Target, the protein with UniProt accession O46895: MGSNKIKNLVQYEIQDFVSLNKMDTKSHDSLNLNVSKKSRYLLHRVLTNQLINNRSGNACTKTRSEVEGGGKKPWKQKGTGNARAGSSNSPLWKGGGVTFGPKPRTFSNKTNKKERLLALTTALYLKSNNTKVINLDNLDFTNLKTRDLVIKCSNLIENYKKDQKILFVAEPTASGLWRYVKNISNVDLIYTTGLDLKKILQAHHIIFTCKALNDVKEVFNEQ

Starting antibody Fv: VH: EVQLVESGGGLVKPGGSLRLSCAASGFTFDDYYMHWVRQAPGKGLEWVGEIHPNSGYTLYNEKFKSRFTISLDNSKNTLYLQMGSLRAEDTAVYYCARESFTLYDYGPGYYFDSWGQGTTVTVSS VL: DIVMTQSPDSLAVSLGERATISCKASQSVDYSGSSYMNWYQQKPGQPPKLLIYDASNRATGIPARFSGSGSGTDFTLTISSLEPEDFATYYCQQSSSLPYTFGQGTKLEIK

This is the structural model for those sequences.
Amino acid sequence: MGSNKIKNLVQYEIQDFVSLNKMDTKSHDSLNLNVSKKSRYLLHRVLTNQLINNRSGNACTKTRSEVEGGGKKPWKQKGTGNARAGSSNSPLWKGGGVTFGPKPRTFSNKTNKKERLLALTTALYLKSNNTKVINLDNLDFTNLKTRDLVIKCSNLIENYKKDQKILFVAEPTASGLWRYVKNISNVDLIYTTGLDLKKILQAHHIIFTCKALNDVKEVFNEQ
Amino acid sequence: EVQLVESGGGLVKPGGSLRLSCAASGFTFDDYYMHWVRQAPGKGLEWVGEIHPNSGYTLYNEKFKSRFTISLDNSKNTLYLQMGSLRAEDTAVYYCARESFTLYDYGPGYYFDSWGQGTTVTVSS
Amino acid sequence: DIVMTQSPDSLAVSLGERATISCKASQSVDYSGSSYMNWYQQKPGQPPKLLIYDASNRATGIPARFSGSGSGTDFTLTISSLEPEDFATYYCQQSSSLPYTFGQGTKLEIK
Repeated sequence: MGSNKIKNLVQYEIQDFVSLNKMDTKSHDSLNLNVSKKSRYLLHRVLTNQLINNRSGNACTKTRSEVEGGGKKPWKQKGTGNARAGSSNSPLWKGGGVTFGPKPRTFSNKTNKKERLLALTTALYLKSNNTKVINLDNLDFTNLKTRDLVIKCSNLIENYKKDQKILFVAEPTASGLWRYVKNISNVDLIYTTGLDLKKILQAHHIIFTCKALNDVKEVFNEQ
Repeated sequence: EVQLVESGGGLVKPGGSLRLSCAASGFTFDDYYMHWVRQAPGKGLEWVGEIHPNSGYTLYNEKFKSRFTISLDNSKNTLYLQMGSLRAEDTAVYYCARESFTLYDYGPGYYFDSWGQGTTVTVSS
Repeated sequence: DIVMTQSPDSLAVSLGERATISCKASQSVDYSGSSYMNWYQQKPGQPPKLLIYDASNRATGIPARFSGSGSGTDFTLTISSLEPEDFATYYCQQSSSLPYTFGQGTKLEIK
């Protein structure tokens, strides 16, 4: 049987987050991303396992005593909701009246490391046209305000819309960025030590720091 | 309202090539996976393939291998199917279809909630 | 590939009566407690129209006389009281595994 994956080179232009108006020199970096030949089913399987594993304790069954939770009205919004495990109304999101009842015991579904890594690289490839890489070297966190961060994001992202989700991916040592990102409702942050498939898939735009991009090259080399 | 309008069908000789187009309107084209599905005369439906609207990543029914290529032009809200090395068995009505979920939703159960009217391809000597 | 087998190939039913169409998958189309089986209606010269998604959920605008049921490999479409506009060909479709596959169709005719 042939390979279940295809390697793809993705190139990124590195932009200076502080001075977005000009690049003094062209800088580029790249990732080799393995993409599953069965991408949609891989992503769904891994995402479902993530949602199951994120349940903690003995969560109450969200039956449809919450009547709408059955996905019974499949208008556009409903068709994306309760009809599928892992939908926006799933139990992880407290809108999940469509979740299965409590399992006979709390069970952690293990997804093998290779499968989870392939899902992450597949998702990043599918988002590649909406992914930016920035250099944070000159950012002064002591004088940064939330408004300034919002303005910088709007300048970085062509045709930026406030209802679009932005996901920063940063190295673990970039703790200064978290202080500002947490105050912006449409912006989220993950670290390279905790890559999160759900957050990657939900993002309209992904912004790597240069150091984070280098970190993920090492993480993805284990494929 | 969602509209999908296919064009480019016609008569072609075996071994020939044809490019089908699907013009989309009434929805944000960049938000949805798009598909091609065909139906031979008097026969059932057969999935041809899909394309991710941003990355251009494609998946095909292996039956069509490298003979068919799906592409799109986001500036024109248009989906394409390039067909090469055509055979008599490729004679069919070709539909474009929109997947029910956007790229930003997640979950299983991929179904096609909007279809074009189809364009007819006839391959005969 | 998952092979979808419908029965019967054709069915003649009088107006106002019940019609039942079966679809069997060559392997389970279930995942995480959901069944990824969809049903479409197609009239001559028209594209397919979604009726039922994920085994039992009616699509927007579909009359209540249409219902779907089943799980695993065995699925049923039921039309409880036939109307003149219901005479068409019906297809099941699985979306649990690539390639997505359709049943061969069931033609519903006026008796």

Numbering is sequential along each chain, and antibody residues are marked heavy or light. The target site includes a basic stretch (K37, K38, R40), hydrophobic and aromatic residues (I6, V35, Y41, L47, Y125, L126, L201) and a loop around N129.

All structures and binding changes here are computed, and none is measured. Each design mutates the template, meaning the best design so far, beginning with the starting Fv.

## Design 1: light S34Y

Light S34, in CDR-L1, has no assignable contacts because the starting Fv cannot be placed reliably on the target. How would you characterise binding after light S34Y?

Prediction: About unchanged. The larger, aromatic side chain leaves the placement uncertain, and the template stays.

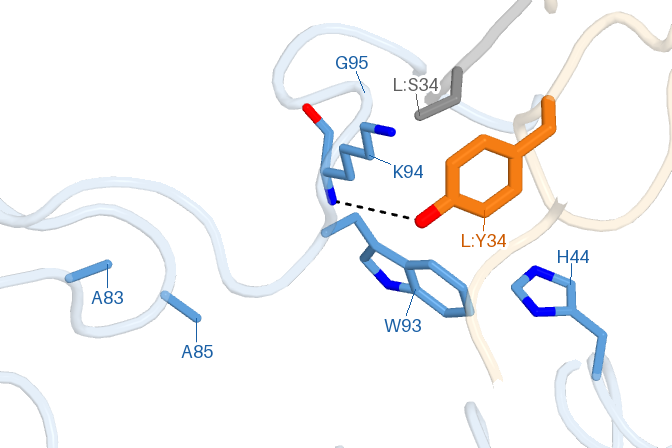
Light S34Y, with the old side chain gray, the new one orange, and target residues including H44 and W93 blue. Throughout, dashed lines are the polar contacts of just the one model drawn; a bond that most other predictions lack is treated as absent in the text.

## Design 2: heavy H52V

Heavy H52, in CDR-H2, likewise has no known partner. Might heavy H52V make this a weaker binder?

Prediction: Yes, weaker. With the small, branched valine there is still no dependable pose, so contacts cannot explain the drop. The histidine stays.

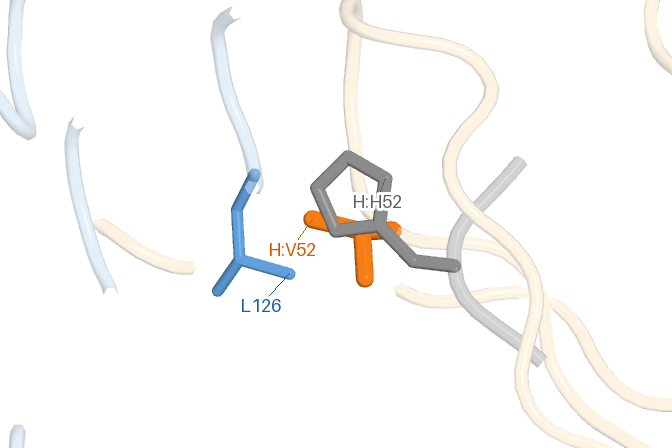
Heavy H52V with target L126.

## Design 3: heavy H52Y

Is heavy H52Y, which replaces the same histidine with tyrosine, likely to make the antibody stickier?

Prediction: Yes, likely far stickier. A credible pose emerges, with heavy Y52 against target L126. The larger ring probably covers this leucine better than histidine or valine can. This design becomes the template.

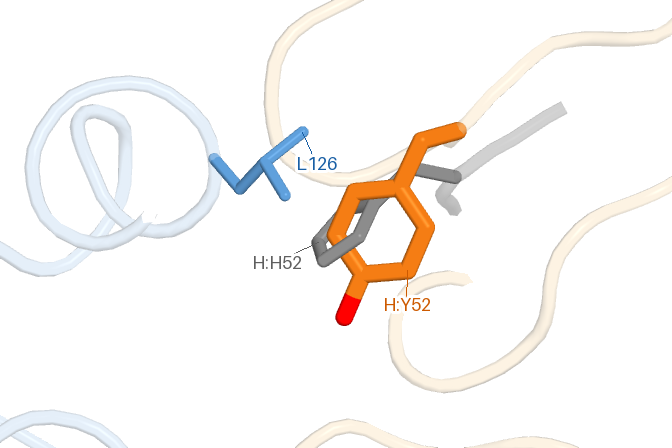
Heavy H52Y with target L126.

## Design 4: light S32H

Light S32, in CDR-L1, only grazes target H44. Is it true that light S32H leaves binding unaffected?

Prediction: Yes, essentially unaffected. The histidine rests against target E68 and hydrogen-bonds to it. Heavy N54 gains a hydrogen bond to target N130 and heavy D105 reaches target Q77 and K78, while heavy L103 loses target L201. The new polar contacts may do little more than replace bonds to water. The template stays.

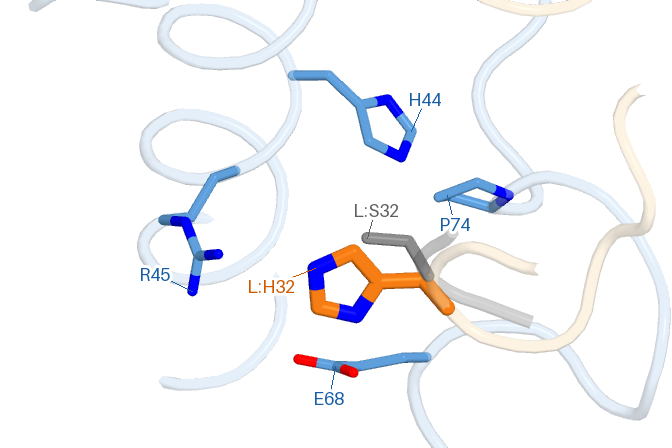
Light S32H with target H44, R45, E68 and P74, the old binder overlaid on the new pose.

## Design 5: heavy Y57F and L103Y

Heavy Y57, in CDR-H2, lies against target V35, Y125 and L126. Heavy L103, in CDR-H3, meets target L126, K127 and L201. What is the binding outcome of heavy Y57F with L103Y?

Prediction: Greatly impaired binding. No reliable pose remains. Tyrosine may be too bulky for the leucine's place, or the hydroxyl at heavy 57 may matter, and this pair cannot separate the two. Neither mutation is kept.

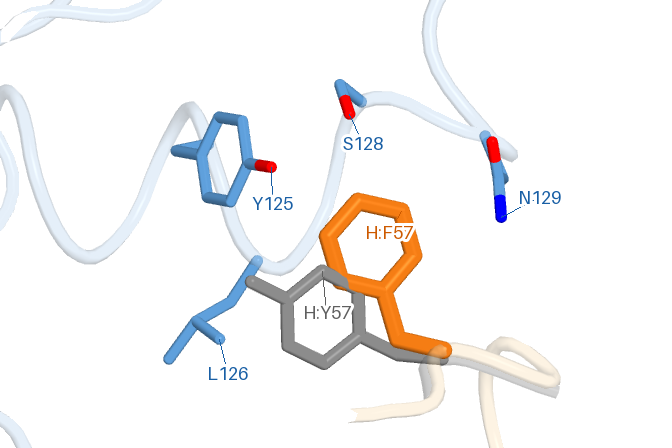
Heavy Y57F with target Y125, L126, S128 and N129, the old binder overlaid on the new pose.

## Design 6: heavy Y106K

Heavy Y106, in CDR-H3, leans on target L47 and L51, and its backbone hydrogen-bonds to target H44. Could you say whether heavy Y106K weakens binding?

Prediction: Yes, a far weaker binder. The antibody's placement becomes uncertain, plausibly because a flexible, charged lysine is a poor substitute for a ring beside leucines. The tyrosine stays.

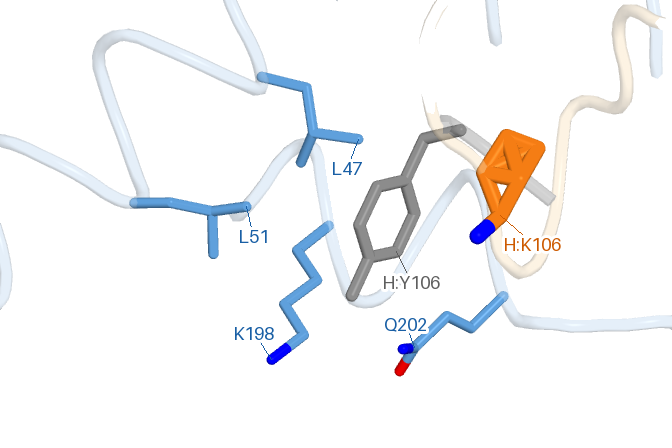
Heavy Y106K with target L47, L51, K198 and Q202.

## Design 7: heavy Y52L and Y57F

Heavy Y52 and Y57 both touch target L126, and the latter also meets target V35 and Y125. Are heavy Y52L and Y57F together likely to make the antibody stickier?

Prediction: No, likely less sticky. Both positions keep those partners, and heavy F57 adds target I6. Target L201 passes from heavy L103 to heavy Y106, heavy P108 reaches target R84 and A85, and heavy N54 loses a hydrogen bond to target N129. Hydrophobic contact alone seems insufficient to replace the tyrosines, though neither mutation is isolated. The template stays.

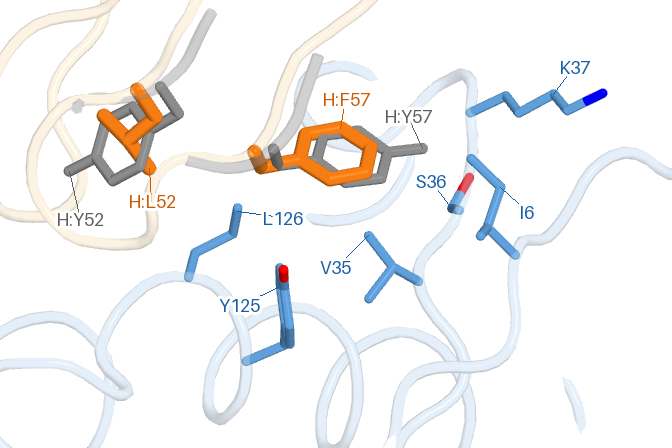
Heavy Y52L and Y57F with target I6, V35, Y125 and L126.

## Design 8: heavy Y57W and L59D

Heavy Y57 sits on target V35, Y125 and L126, while its CDR-H2 neighbour heavy L59 just brushes target K37. Is it true that heavy Y57W with L59D leaves binding unaffected?

Prediction: No, binding rises. The tryptophan spans target I6, V35, K37 and Y125, giving up L126. The aspartate still only brushes target K37. A broader ring and a negative charge near lysine could each help, so the credit stays with the pair. Both enter the template.

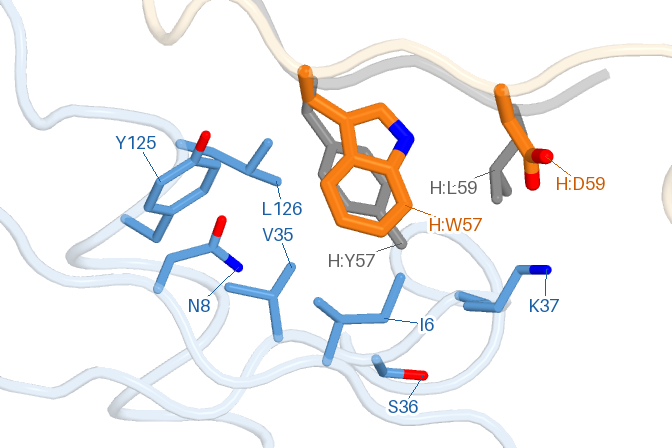
Heavy Y57W and L59D with target I6, V35, K37, Y125 and L126.

## Design 9: heavy N54V and E99Q

Heavy N54, in CDR-H2, hydrogen-bonds through both backbone and side chain to the backbone of target N129. Heavy E99, in CDR-H3, lies against target R40 in a salt bridge. How would you characterise binding after heavy N54V with E99Q?

Prediction: Severely impaired. The complex has no trustworthy pose. Valine cannot make the side-chain hydrogen bond and glutamine cannot make the salt bridge, so either loss may contribute. Neither mutation is kept.

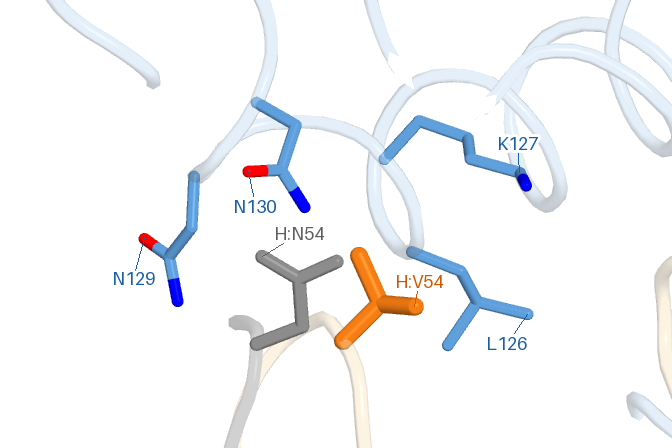
Heavy N54V with target L126, K127, N129 and N130.

## Design 10: heavy W57D and D59L

Heavy W57 covers target I6, V35, K37 and Y125, and heavy D59 is at the fringe of target K37. Might heavy W57D with D59L make a weaker binder?

Prediction: Yes, much weaker. The antibody can no longer be placed with confidence. An earlier template holds its pose with leucine at heavy 59, so the likelier cause is a small, charged aspartate replacing the ring on a largely hydrophobic patch. The template stays.

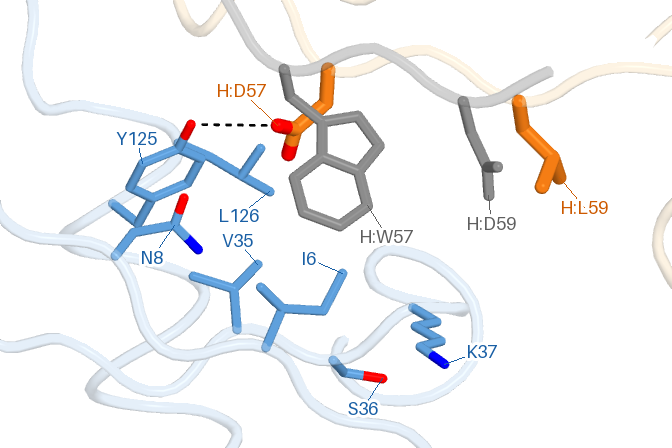
Heavy W57D and D59L with target I6, V35, K37 and Y125.

## Design 11: heavy N54S and light S97D

Heavy N54 bonds to the backbone of target N129, and light S97, in CDR-L3, scarcely reaches target Y41. Is heavy N54S with light S97D likely to make the antibody stickier?

Prediction: Yes, likely a little stickier. Heavy S54 keeps only the backbone-to-backbone bond with target N129, while light D97 forms a salt bridge with target K38. The charge pair may outweigh the lost hydrogen bond, but neither mutation is tested alone. Both join the template.

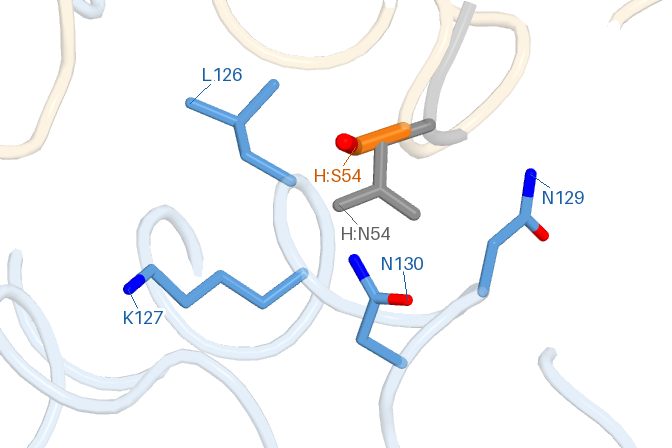
Heavy N54S with target L126, K127, N129 and N130.

## Design 12: light S96L and Y100M

In CDR-L3, light S96 skims target Y41, and light Y100 hydrogen-bonds to target R40. Is it true that light S96L with Y100M leaves binding unaffected?

Prediction: No, binding drops. Light L96 meets target Y41 with its side chain and a backbone hydrogen bond, but light M100 finds no lasting partner. Light Y36 also reaches target Y41, heavy G107 bonds to target H44, and heavy W57 loses target K37. Losing the bond to target R40 may cost more than the additions return. The template stays.

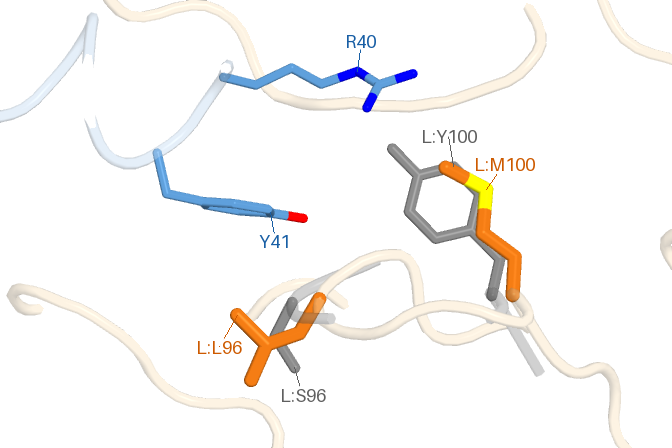
Light S96L and Y100M with target R40 and Y41.

## Design 13: heavy F101Q

Heavy F101, in CDR-H3, rests against target R40. What is the binding outcome of heavy F101Q?

Prediction: Greatly impaired binding. The glutamine makes no stable target contact. Heavy L103 picks up target R40 and L43, heavy S55 replaces heavy P53 in bonding to target N129, and heavy W57 loses target I6 and K37. The ring probably both supports the arginine and keeps nearby loops in position. The phenylalanine stays.

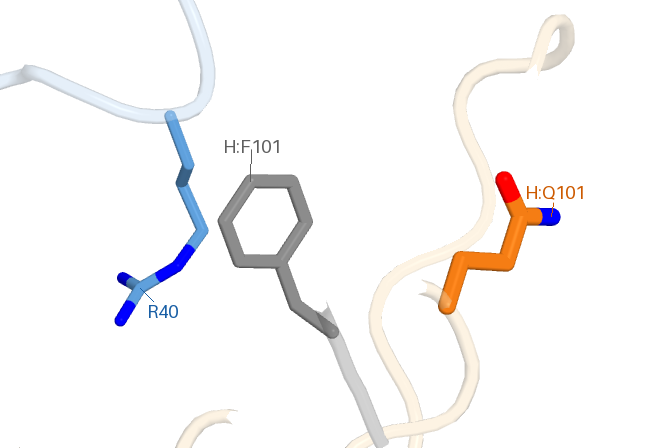
Heavy F101Q with target R40.

## Design 14: heavy Y52I and P53S

Heavy Y52 lies on target L126, and the backbone of heavy P53 hydrogen-bonds to target N129. Is heavy Y52I with P53S likely to make the antibody stickier?

Prediction: No, likely less sticky. The serine keeps the backbone bond, but the isoleucine hardly reaches target L126. Heavy D30, D31 and S54 gain contacts with target H204, K127 and L126 respectively, while heavy W57 loses target I6 and K37 and light Y100 loses its bond to target R40. Removing the ring, the rigid proline or both may unsettle CDR-H2. Neither mutation is kept.

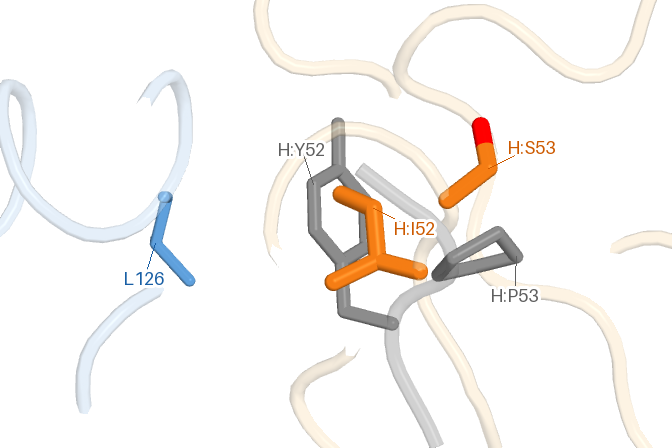
Heavy Y52I and P53S with target L126.

## What this target wants

Design 11 ranks best overall: VH: EVQLVESGGGLVKPGGSLRLSCAASGFTFDDYYMHWVRQAPGKGLEWVGEIYPSSGWTDYNEKFKSRFTISLDNSKNTLYLQMGSLRAEDTAVYYCARESFTLYDYGPGYYFDSWGQGTTVTVSS VL: DIVMTQSPDSLAVSLGERATISCKASQSVDYSGSSYMNWYQQKPGQPPKLLIYDASNRATGIPARFSGSGSGTDFTLTISSLEPEDFATYYCQQSSDLPYTFGQGTKLEIK

It carries heavy H52Y, N54S, Y57W and L59D, plus light S97D. It is predicted to bind far better than the start, with moderate confidence in its interface.

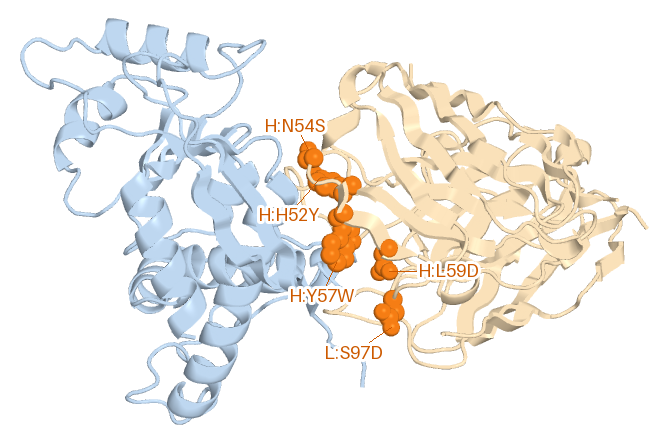
The final complex, with the target pale blue, the antibody pale orange and side chains that differ from the start as orange spheres.

The predictions favor large aromatic side chains on the target's hydrophobic patches: tyrosine at heavy 52 against target L126, tryptophan at heavy 57 across target I6, V35 and Y125, and tyrosine at heavy 106 beside target L47. They also favor enclosing target R40 with the ring of heavy F101, the acids heavy E50 and E99, and a hydrogen bond from light Y100.

Around this core, the best model keeps leucine at heavy 103, backbone bonds from CDR-H2 to target N129, and aspartates at heavy 59 and light 97 near target K37 and K38. Support for these is less direct, since it comes from paired mutations.

The predictions argue against trading the core rings for aliphatic, polar or charged side chains, and against adding contacts elsewhere at the expense of those around target R40.